# Designing a minibinder against Csm2

The target is the CRISPR system Cms protein Csm2 from Thermaceae.

Target sequence: MEFFENQEKGIYKKGLFDEDAKRWAQDLRNEGQGQDKLKSSQFRNYFHEFRRLEDVFDRYKRETGGDEALAWNRLTSQIELLRAKLAYGGRSNGGPLQKLPLFRSKMDELLSDAKRSPKHFAAVMLFLEAVLAYFYGLEGERGGEAAPRSPERPAQGRRY

Starting binder sequence: SPAGRSLARGALRYFRRERRRLRRRLRRRLRRAGGDRRLRRALRAFAAQAERNLDEDERITRRFFRRFLS

Predicted starting complex, target first:
């Protein structure tokens, strides 16, 4: 996807961190049915894998004495390992992401874009933070959507 | 914006619910573990790490909404 209005100046595309991120969060919440919907814990786990890569990059920059290009070359292999882990989650024999092709596709797209340059890696991380913030906000506004309704309290006459 | 503040409050409610869910799950698992000291230690360590992850996620989320609500 496009992240920049002007990459050299570090100017992000208008609407990236609000309109685009909110739309992505909505689309990811809408994928699947019942038990097969993306769980917030699954999304959080992949977000933490991205976050780990950010820490690894900072470590590589220190180890190379601030040589960002060398640190970047080391990081791209780690990004590919995370892409492989994501794809393996989609395996047909019980993969936890088997029924979430939209989530797999969108996360893989972000990982592919992150490899384009250090500026893209930073943009992807910030965009993913925004998507996740909207995802959490939508979860909190509407409650859980993975099941029809919470169990009703006794004696209220409602049925499930 | 008003819509942004509504989503920020939603996110905070989400984190409160998730912490309660984590703590309930830990209690159930500790009951099933009984007197198995090694399993109980592993369950507590896992739950502690999960809660630290939620705390970091909440911090990041609050920072995002502060940046975009002002």
């Amino acid at each position: 996807m496009e992240f920049f209005e002007n990459q050299e100046k570090g100017i992000y595309k208008k609407g990236l961190f609000d309109e685009d991120a909110k739309r992505w969060a909505q689309d990811l919440r809408n994928e699947g049915q019942g038990q097969d919907k993306l769980k917030s814990s699954q999304f959080r786990n992949y977000f933490h894998e991205f976050r780990r890569l950010e820490d690894v990059f900072d470590r590589y920059k220190r180890e190379t004495g601030g040589d960002e290009a060398l640190a970047w070359n080391r990081l791209t292999s780690q990004i590919e390992l995370l892409r492989a882990k994501l794809a393996y989650g989609g395996r047909s024999n019980g993969g936890p992401l088997q029924k979430l092709p939209l989530f797999r596709s969108k996360m893989d797209e972000l990982l592919s874009d992150a490899k384009r340059s250090p500026k893209h890696f930073a943009a992807v991380m910030l965009f993913l933070e925004a998507v996740l913030a909207y995802f959490y906000g939508l979860e909190g506004e509407r409650g859980g959507e993975a099941a029809p309704r919470s169990p009703e309290r006794p004696a209220q006459g409602r049925r499930y | 914006s008003p819509a942004g503040r509504s989503l920020a409050r939603g996110a905070l409610r989400y984190f409160r619910r998730e912490r309660r869910r984590l703590r309930r799950r830990l209690r159930r698992r500790l009951r099933r573990a009984g007197g198995d000291r090694r399993l109980r230690r592993a369950l507590r360590a896992f739950a502690a790490q999960a809660e630290r992850n939620l705390d970091e996620d909440e911090r990041i989320t609050r920072r995002f909404f502060r940046r975009f609500l002002s």

Every structure and binding outcome here comes from computer prediction, not from measurement.

## 1. Positions 53 and 57

What does N53A/D57N do to the starting design, the first parent? Predicted binding is weaker, and the parent stays. On binder helix 2, Asn53 only grazes target His48, but Asp57 forms a salt bridge with Arg44 and hydrogen bonds to His48 and Tyr136. The candidate has no reliable pose. Losing Asp57's charge may matter, though the substitutions are not separated.

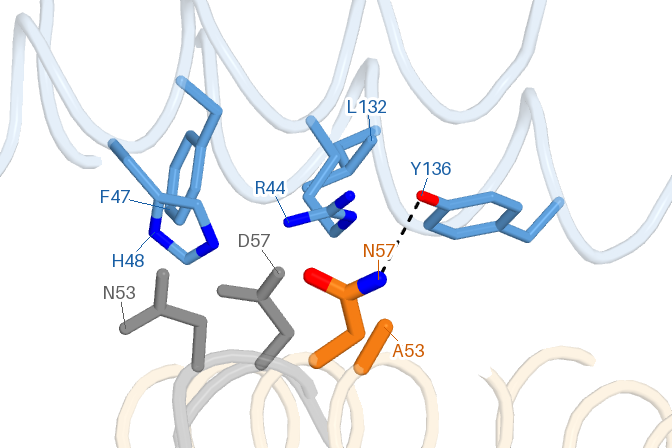
N53A/D57N near target Arg44, His48 and Tyr136, with old side chains gray, new ones orange and target residues blue. Only one of the repeated predictions is pictured each time, with dashes for its possible hydrogen bonds; only those that persist from model to model count as bonds in the text.

## 2. Positions 11 and 14

How does A11I/Y14I fare? It weakens predicted binding and is dropped. On binder helix 1, Ala11 and Tyr14 both rest against target Tyr136, and Tyr14 hydrogen bonds to Ser40 and Arg44. The candidate cannot be placed confidently; either crowding at 11 or losing the ring at 14 could be responsible.

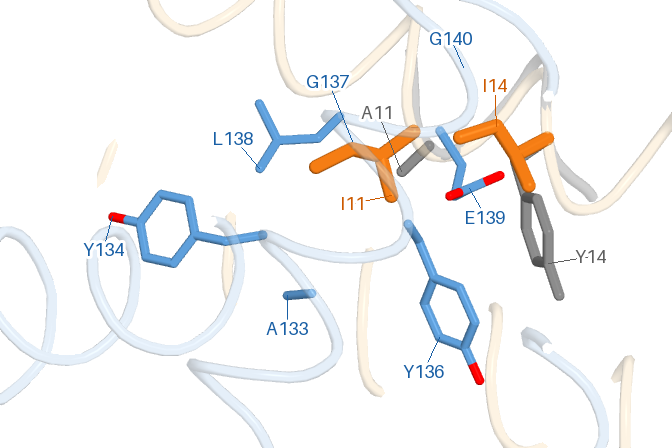
A11I/Y14I laid onto the parent's pose, near target Ala133, Tyr136 and Glu139.

## 3. Positions 14, 46 and 56

What follows from Y14F/F46H/E56V? Predicted binding is stronger, making this the parent. Phe14 gives up tyrosine's hydrogen bonds but still packs against target Ser40, Tyr136 and Glu139, so the hydroxyl appears dispensable. Val56 loses glutamate's salt bridge to target Arg51, and position 46 makes no lasting contact before or after. These contacts do not explain the gain.

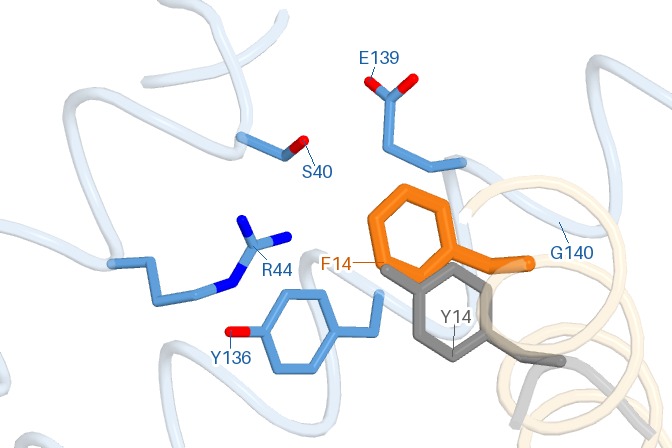
Y14F beside target Ser40, Arg44, Tyr136 and Glu139.

## 4. Positions 3 and 10

Does A3E/G10A change anything? Yes, predicted binding strengthens, and both substitutions carry forward. Where Gly10 only brushed the target, Ala10 nestles against Gly137, Gly140 and Glu141; position 3 stays out of steady contact. Binder Ser6 loses its hydrogen bond to Glu141, and Leu7 its contact with Leu138. Alanine plausibly fills a shallow space and steadies helix 1, but it is not tested alone.

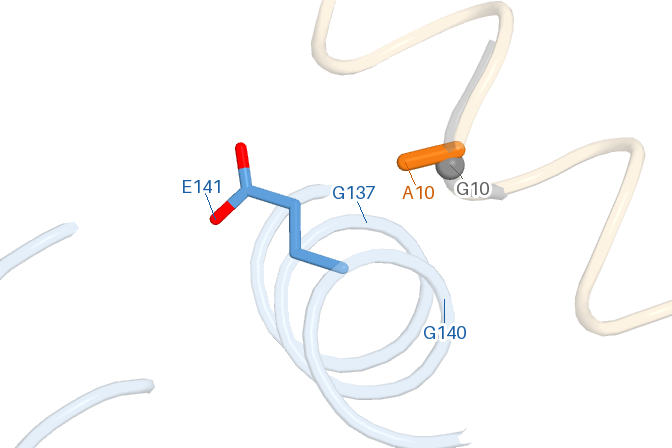
G10A near target Gly137, Gly140 and Glu141, with the old binder laid onto the new pose.

## 5. Position 15

What happens with F15E? Predicted binding is much weaker, so the parent stands. Binder Phe15 lies against target Tyr136, whereas the glutamate candidate finds no dependable pose. A charged group is probably a poor replacement for a nonpolar ring here.

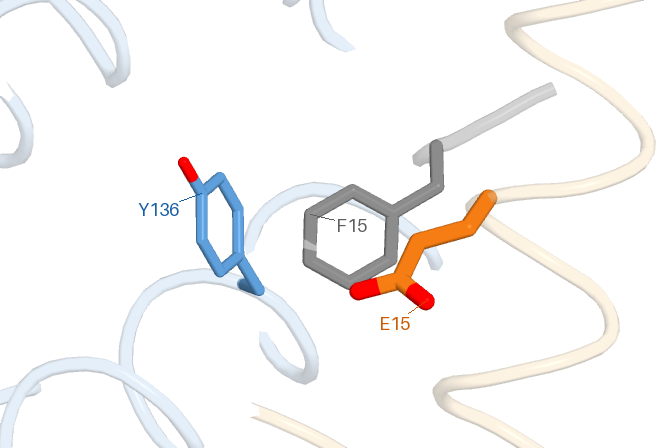
F15E beside target Tyr136.

## 6. Position 29

Where does R29Y lead? To weaker predicted binding, and it is set aside. Arg29, on binder helix 1, has no stable target contact, and Tyr29 merely skims target Pro151 and Glu152. The pose moves and binder Arg25 gains a salt bridge to Glu152, but the contacts leave the decline unexplained.

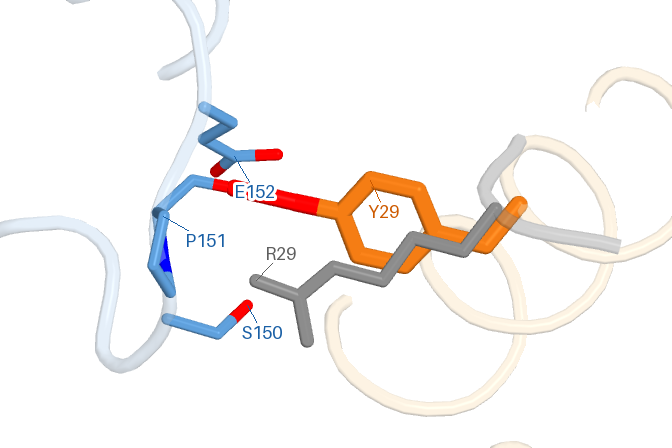
R29Y near target Ser150, Pro151 and Glu152.

## 7. Position 11

How does A11M compare with the parent? It is far weaker in predicted binding and is discarded. The methyl group of binder Ala11 sits against target Tyr136; with methionine, the pose becomes uncertain. Together with the isoleucine candidate, this suggests room for only a small side chain.

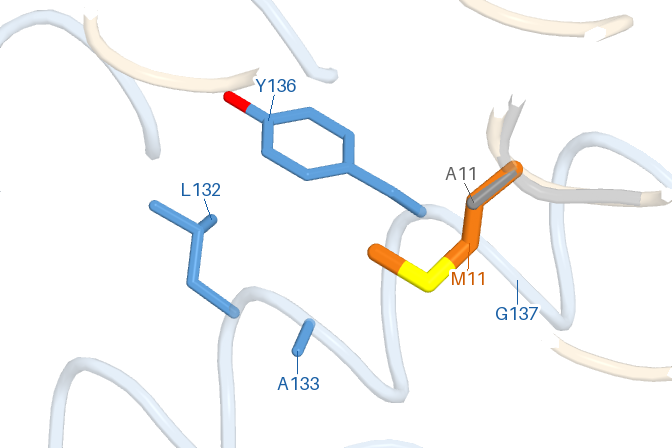
A11M laid onto the parent's pose, near target Leu132, Ala133, Tyr136 and Gly137.

## 8. Position 61

What is the effect of T61F? Predicted binding becomes much weaker, and threonine stays. Thr61, on binder helix 2, presses against target Ala133, while the candidate has no trustworthy placement. Facing so short a side chain, a phenyl ring may hold the helices apart.

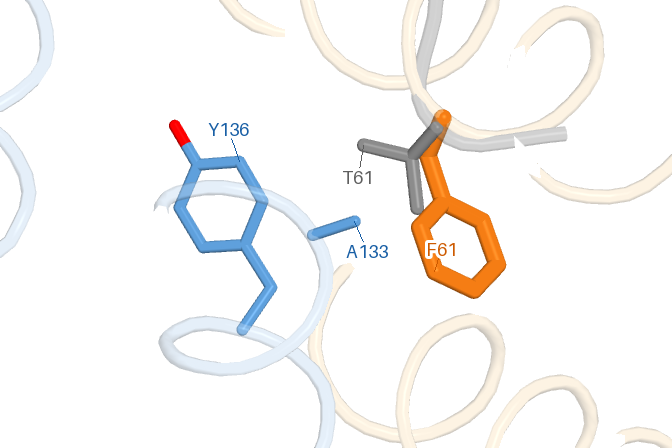
T61F beside target Ala133 and Tyr136.

## 9. Position 65

And F65Y? Predicted binding weakens sharply, leaving the parent in place. Like binder Phe65, Tyr65 contacts target Ala133, and it adds a hydrogen bond to that residue's backbone. However, the pose shifts. Accommodating the hydroxyl may cost more in overall fit than the new bond repays.

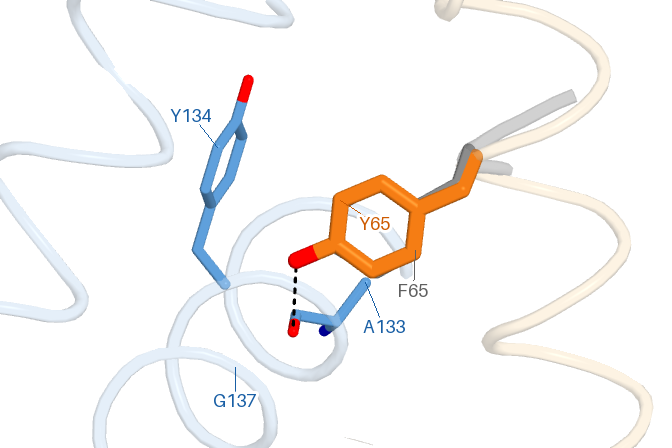
F65Y near target Ala133, Tyr134 and Gly137.

## 10. Position 10

What comes of A10Y? Far weaker predicted binding, so alanine is retained. Binder Ala10 fits against target Gly137, Gly140 and Glu141, but tyrosine yields no convincing pose. Glycines expose the target's backbone to close approach, apparently leaving space for a methyl group but not a ring.

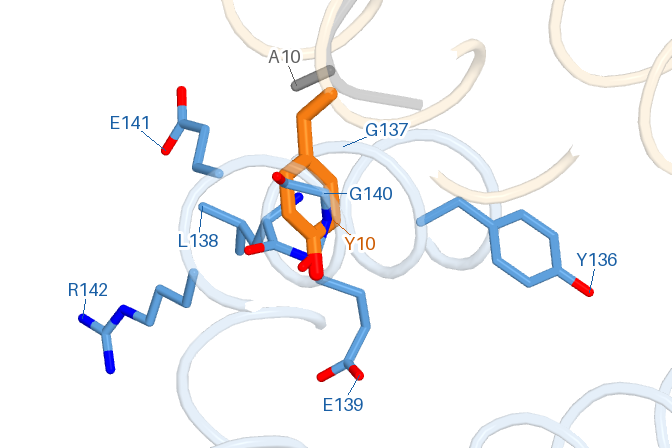
A10Y laid onto the parent's pose, near target Gly137, Gly140 and Glu141.

## 11. Positions 17, 29 and 32

How does R17S/R29W/R32E perform? Predicted binding is much weaker, and none is kept. In the parent, binder Arg17 hydrogen bonds to the backbone of target Glu139 and touches Gly143, Arg32 pairs with Glu152, and Arg29 has no steady partner. No reliable complex emerges. Serine's short reach or charge repulsion at 32 could contribute, as could the tryptophan.

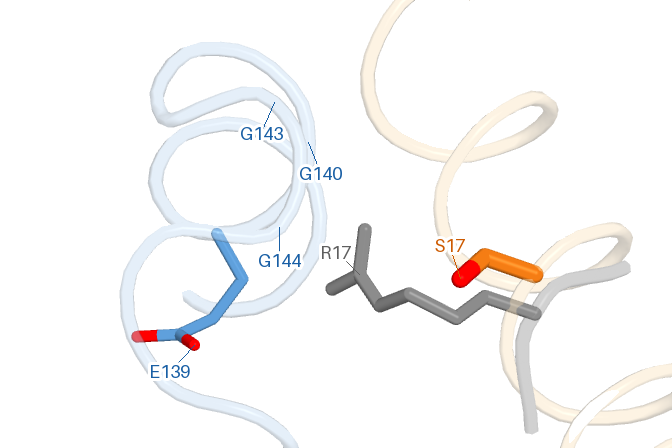
R17S near target Glu139, Gly140 and Gly143.

## 12. Positions 15, 64 and 68

What does F15P/F64L/F68K bring? Predicted binding turns far weaker, and the parent is unchanged. Binder Phe15 contacts target Tyr136, Phe64 covers Phe17, Ala130, Ala133 and Tyr134, and Phe68 also meets Phe17. The candidate's pose is unresolved. It removes three rings and puts a helix-breaking proline in helix 1, so no single cause can be assigned.

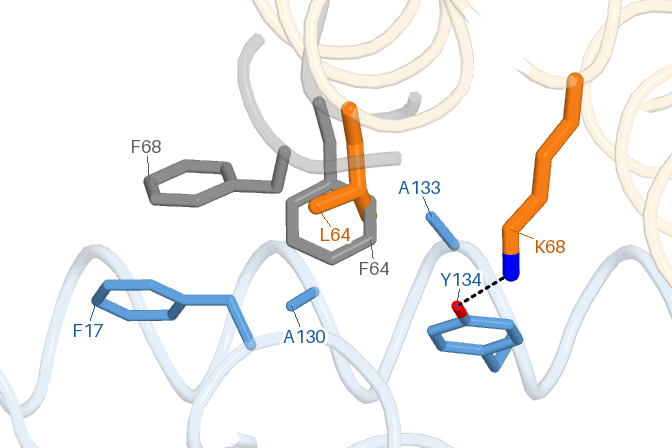
F64L/F68K near target Phe17, Ala130, Ala133 and Tyr134.

## 13. Positions 60 and 63

How does I60W/R63Y turn out? Much weaker in predicted binding, so it goes no further. On binder helix 2, Ile60 packs against target Phe47, Arg51 and Glu129, while Arg63 forms a salt bridge with Glu129. The candidate lacks a credible pose, perhaps through tryptophan's bulk, the lost charge pair, or both.

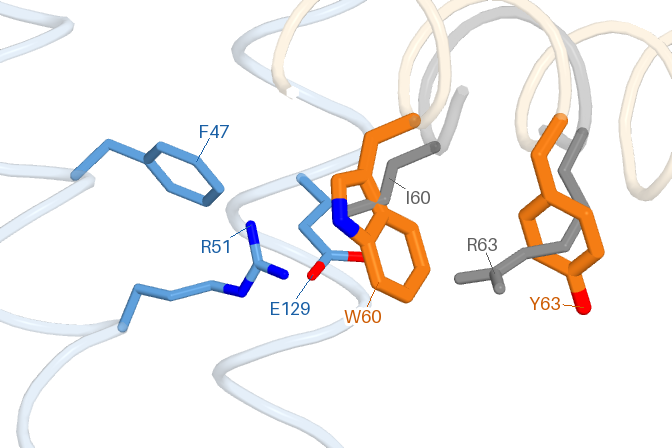
I60W/R63Y beside target Phe47, Arg51 and Glu129.

## 14. Position 57

What about D57Y? It makes predicted binding far weaker, and aspartate remains. Binder Asp57 tucks against target Arg44 and Tyr136 and hydrogen bonds to His48 and Tyr136; with tyrosine, no pose is dependable. Alongside the asparagine candidate, this suggests a site suited to a compact, negatively charged hydrogen-bond acceptor.

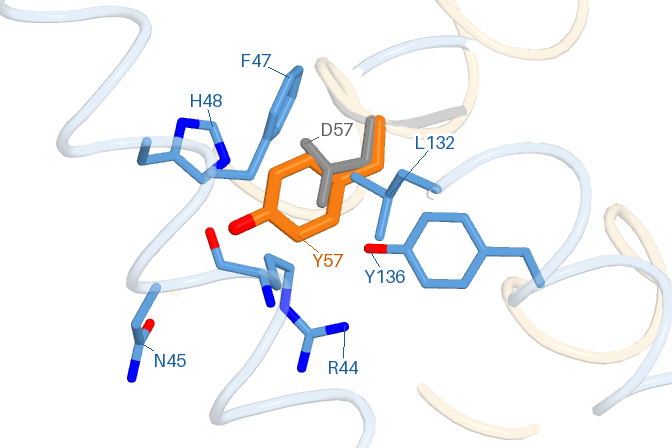
D57Y laid onto the parent's pose, near target Arg44, His48 and Tyr136.

## 15. Position 6

What does S6R do? Predicted binding is much stronger, and the candidate becomes the parent. Ser6, on binder helix 1, has no lasting contact in the outgoing parent, whereas Arg6 forms a salt bridge with target Glu141. Arginine's reach and positive charge likely suit this acidic spot. Elsewhere, the backbone of binder Asn53 gains a hydrogen bond to His48, and Asp57 now touches Phe47.

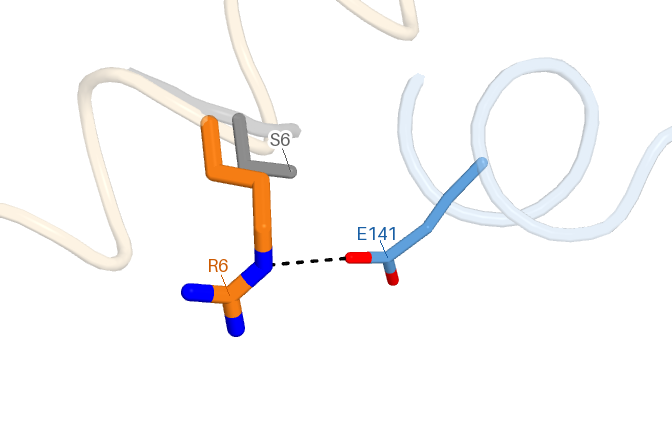
S6R beside target Glu141.

## 16. Position 68

How does F68L compare? Predicted binding strengthens, and leucine is carried forward. Near the end of binder helix 2, Phe68 rests on target Phe17, while Leu68 only grazes Asp18 and Tyr134. That ring contact is evidently dispensable in the model, though the contacts do not show why leucine does better.

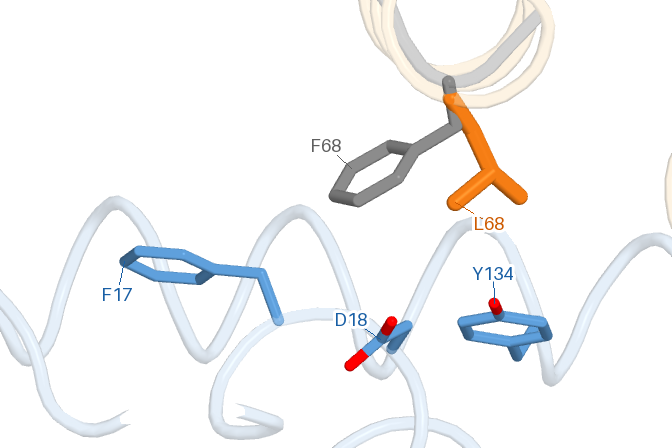
F68L near target Phe17, Asp18 and Tyr134.

## 17. Position 53

What results from N53M? Predicted binding is about the same, so the parent is kept. Like binder Asn53, Met53 lies against target Arg44 and His48 and hydrogen bonds to His48 through its backbone; it also reaches Asn45. A backbone bond needs no particular side chain, which may explain the tolerance.

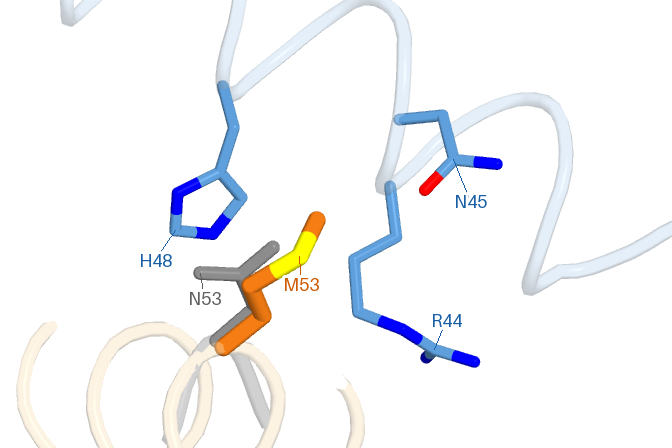
N53M beside target Arg44, Asn45 and His48.

## What Csm2 wants from a binder

The best design is candidate 16, carrying A3E/S6R/G10A/Y14F/F46H/E56V/F68L, with predicted binding far stronger than the start's and a confidently modelled interface.

Its sequence: SPEGRRLARAALRFFRRERRRLRRRLRRRLRRAGGDRRLRRALRAHAAQAERNLDVDERITRRFFRRLLS

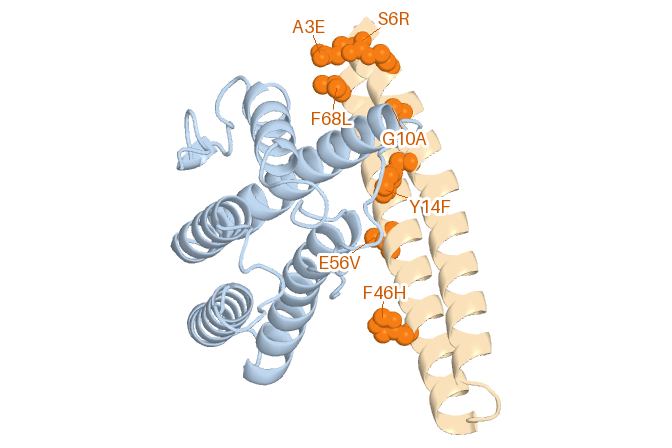
The final complex, with the target pale blue, the binder pale orange and side chains that differ from the start as orange spheres.

On binder helix 1, the predictions favor small side chains where the target's 136–141 stretch comes close: Ala10 against the glycines and Ala11 against Tyr136. Binder Phe14 and Phe15 add nonpolar rings around that tyrosine. Arg6, opposite target Glu141, gives the largest gain from a single substitution. The final model also shows binder Arg17 bonding to the target backbone, Glu3 pairing with Lys22 and Glu18 with Arg44, though none is tested alone.

On helix 2, they favor Asp57 among target Arg44, His48 and Tyr136, and compact Thr61 against Ala133, with Phe65 beside it. Binder Ile60 and Phe64 complete the packing, although they are only changed alongside other positions. There is more freedom at 53, which accepts methionine, and at 68, where leucine is preferred to phenylalanine.

The predictions disfavor bulk at binder positions 10, 11, 57 and 61, a negative charge at 15, and tyrosine at 29 or 65. Close fit appears to count for more here than larger side chains or an extra hydrogen bond.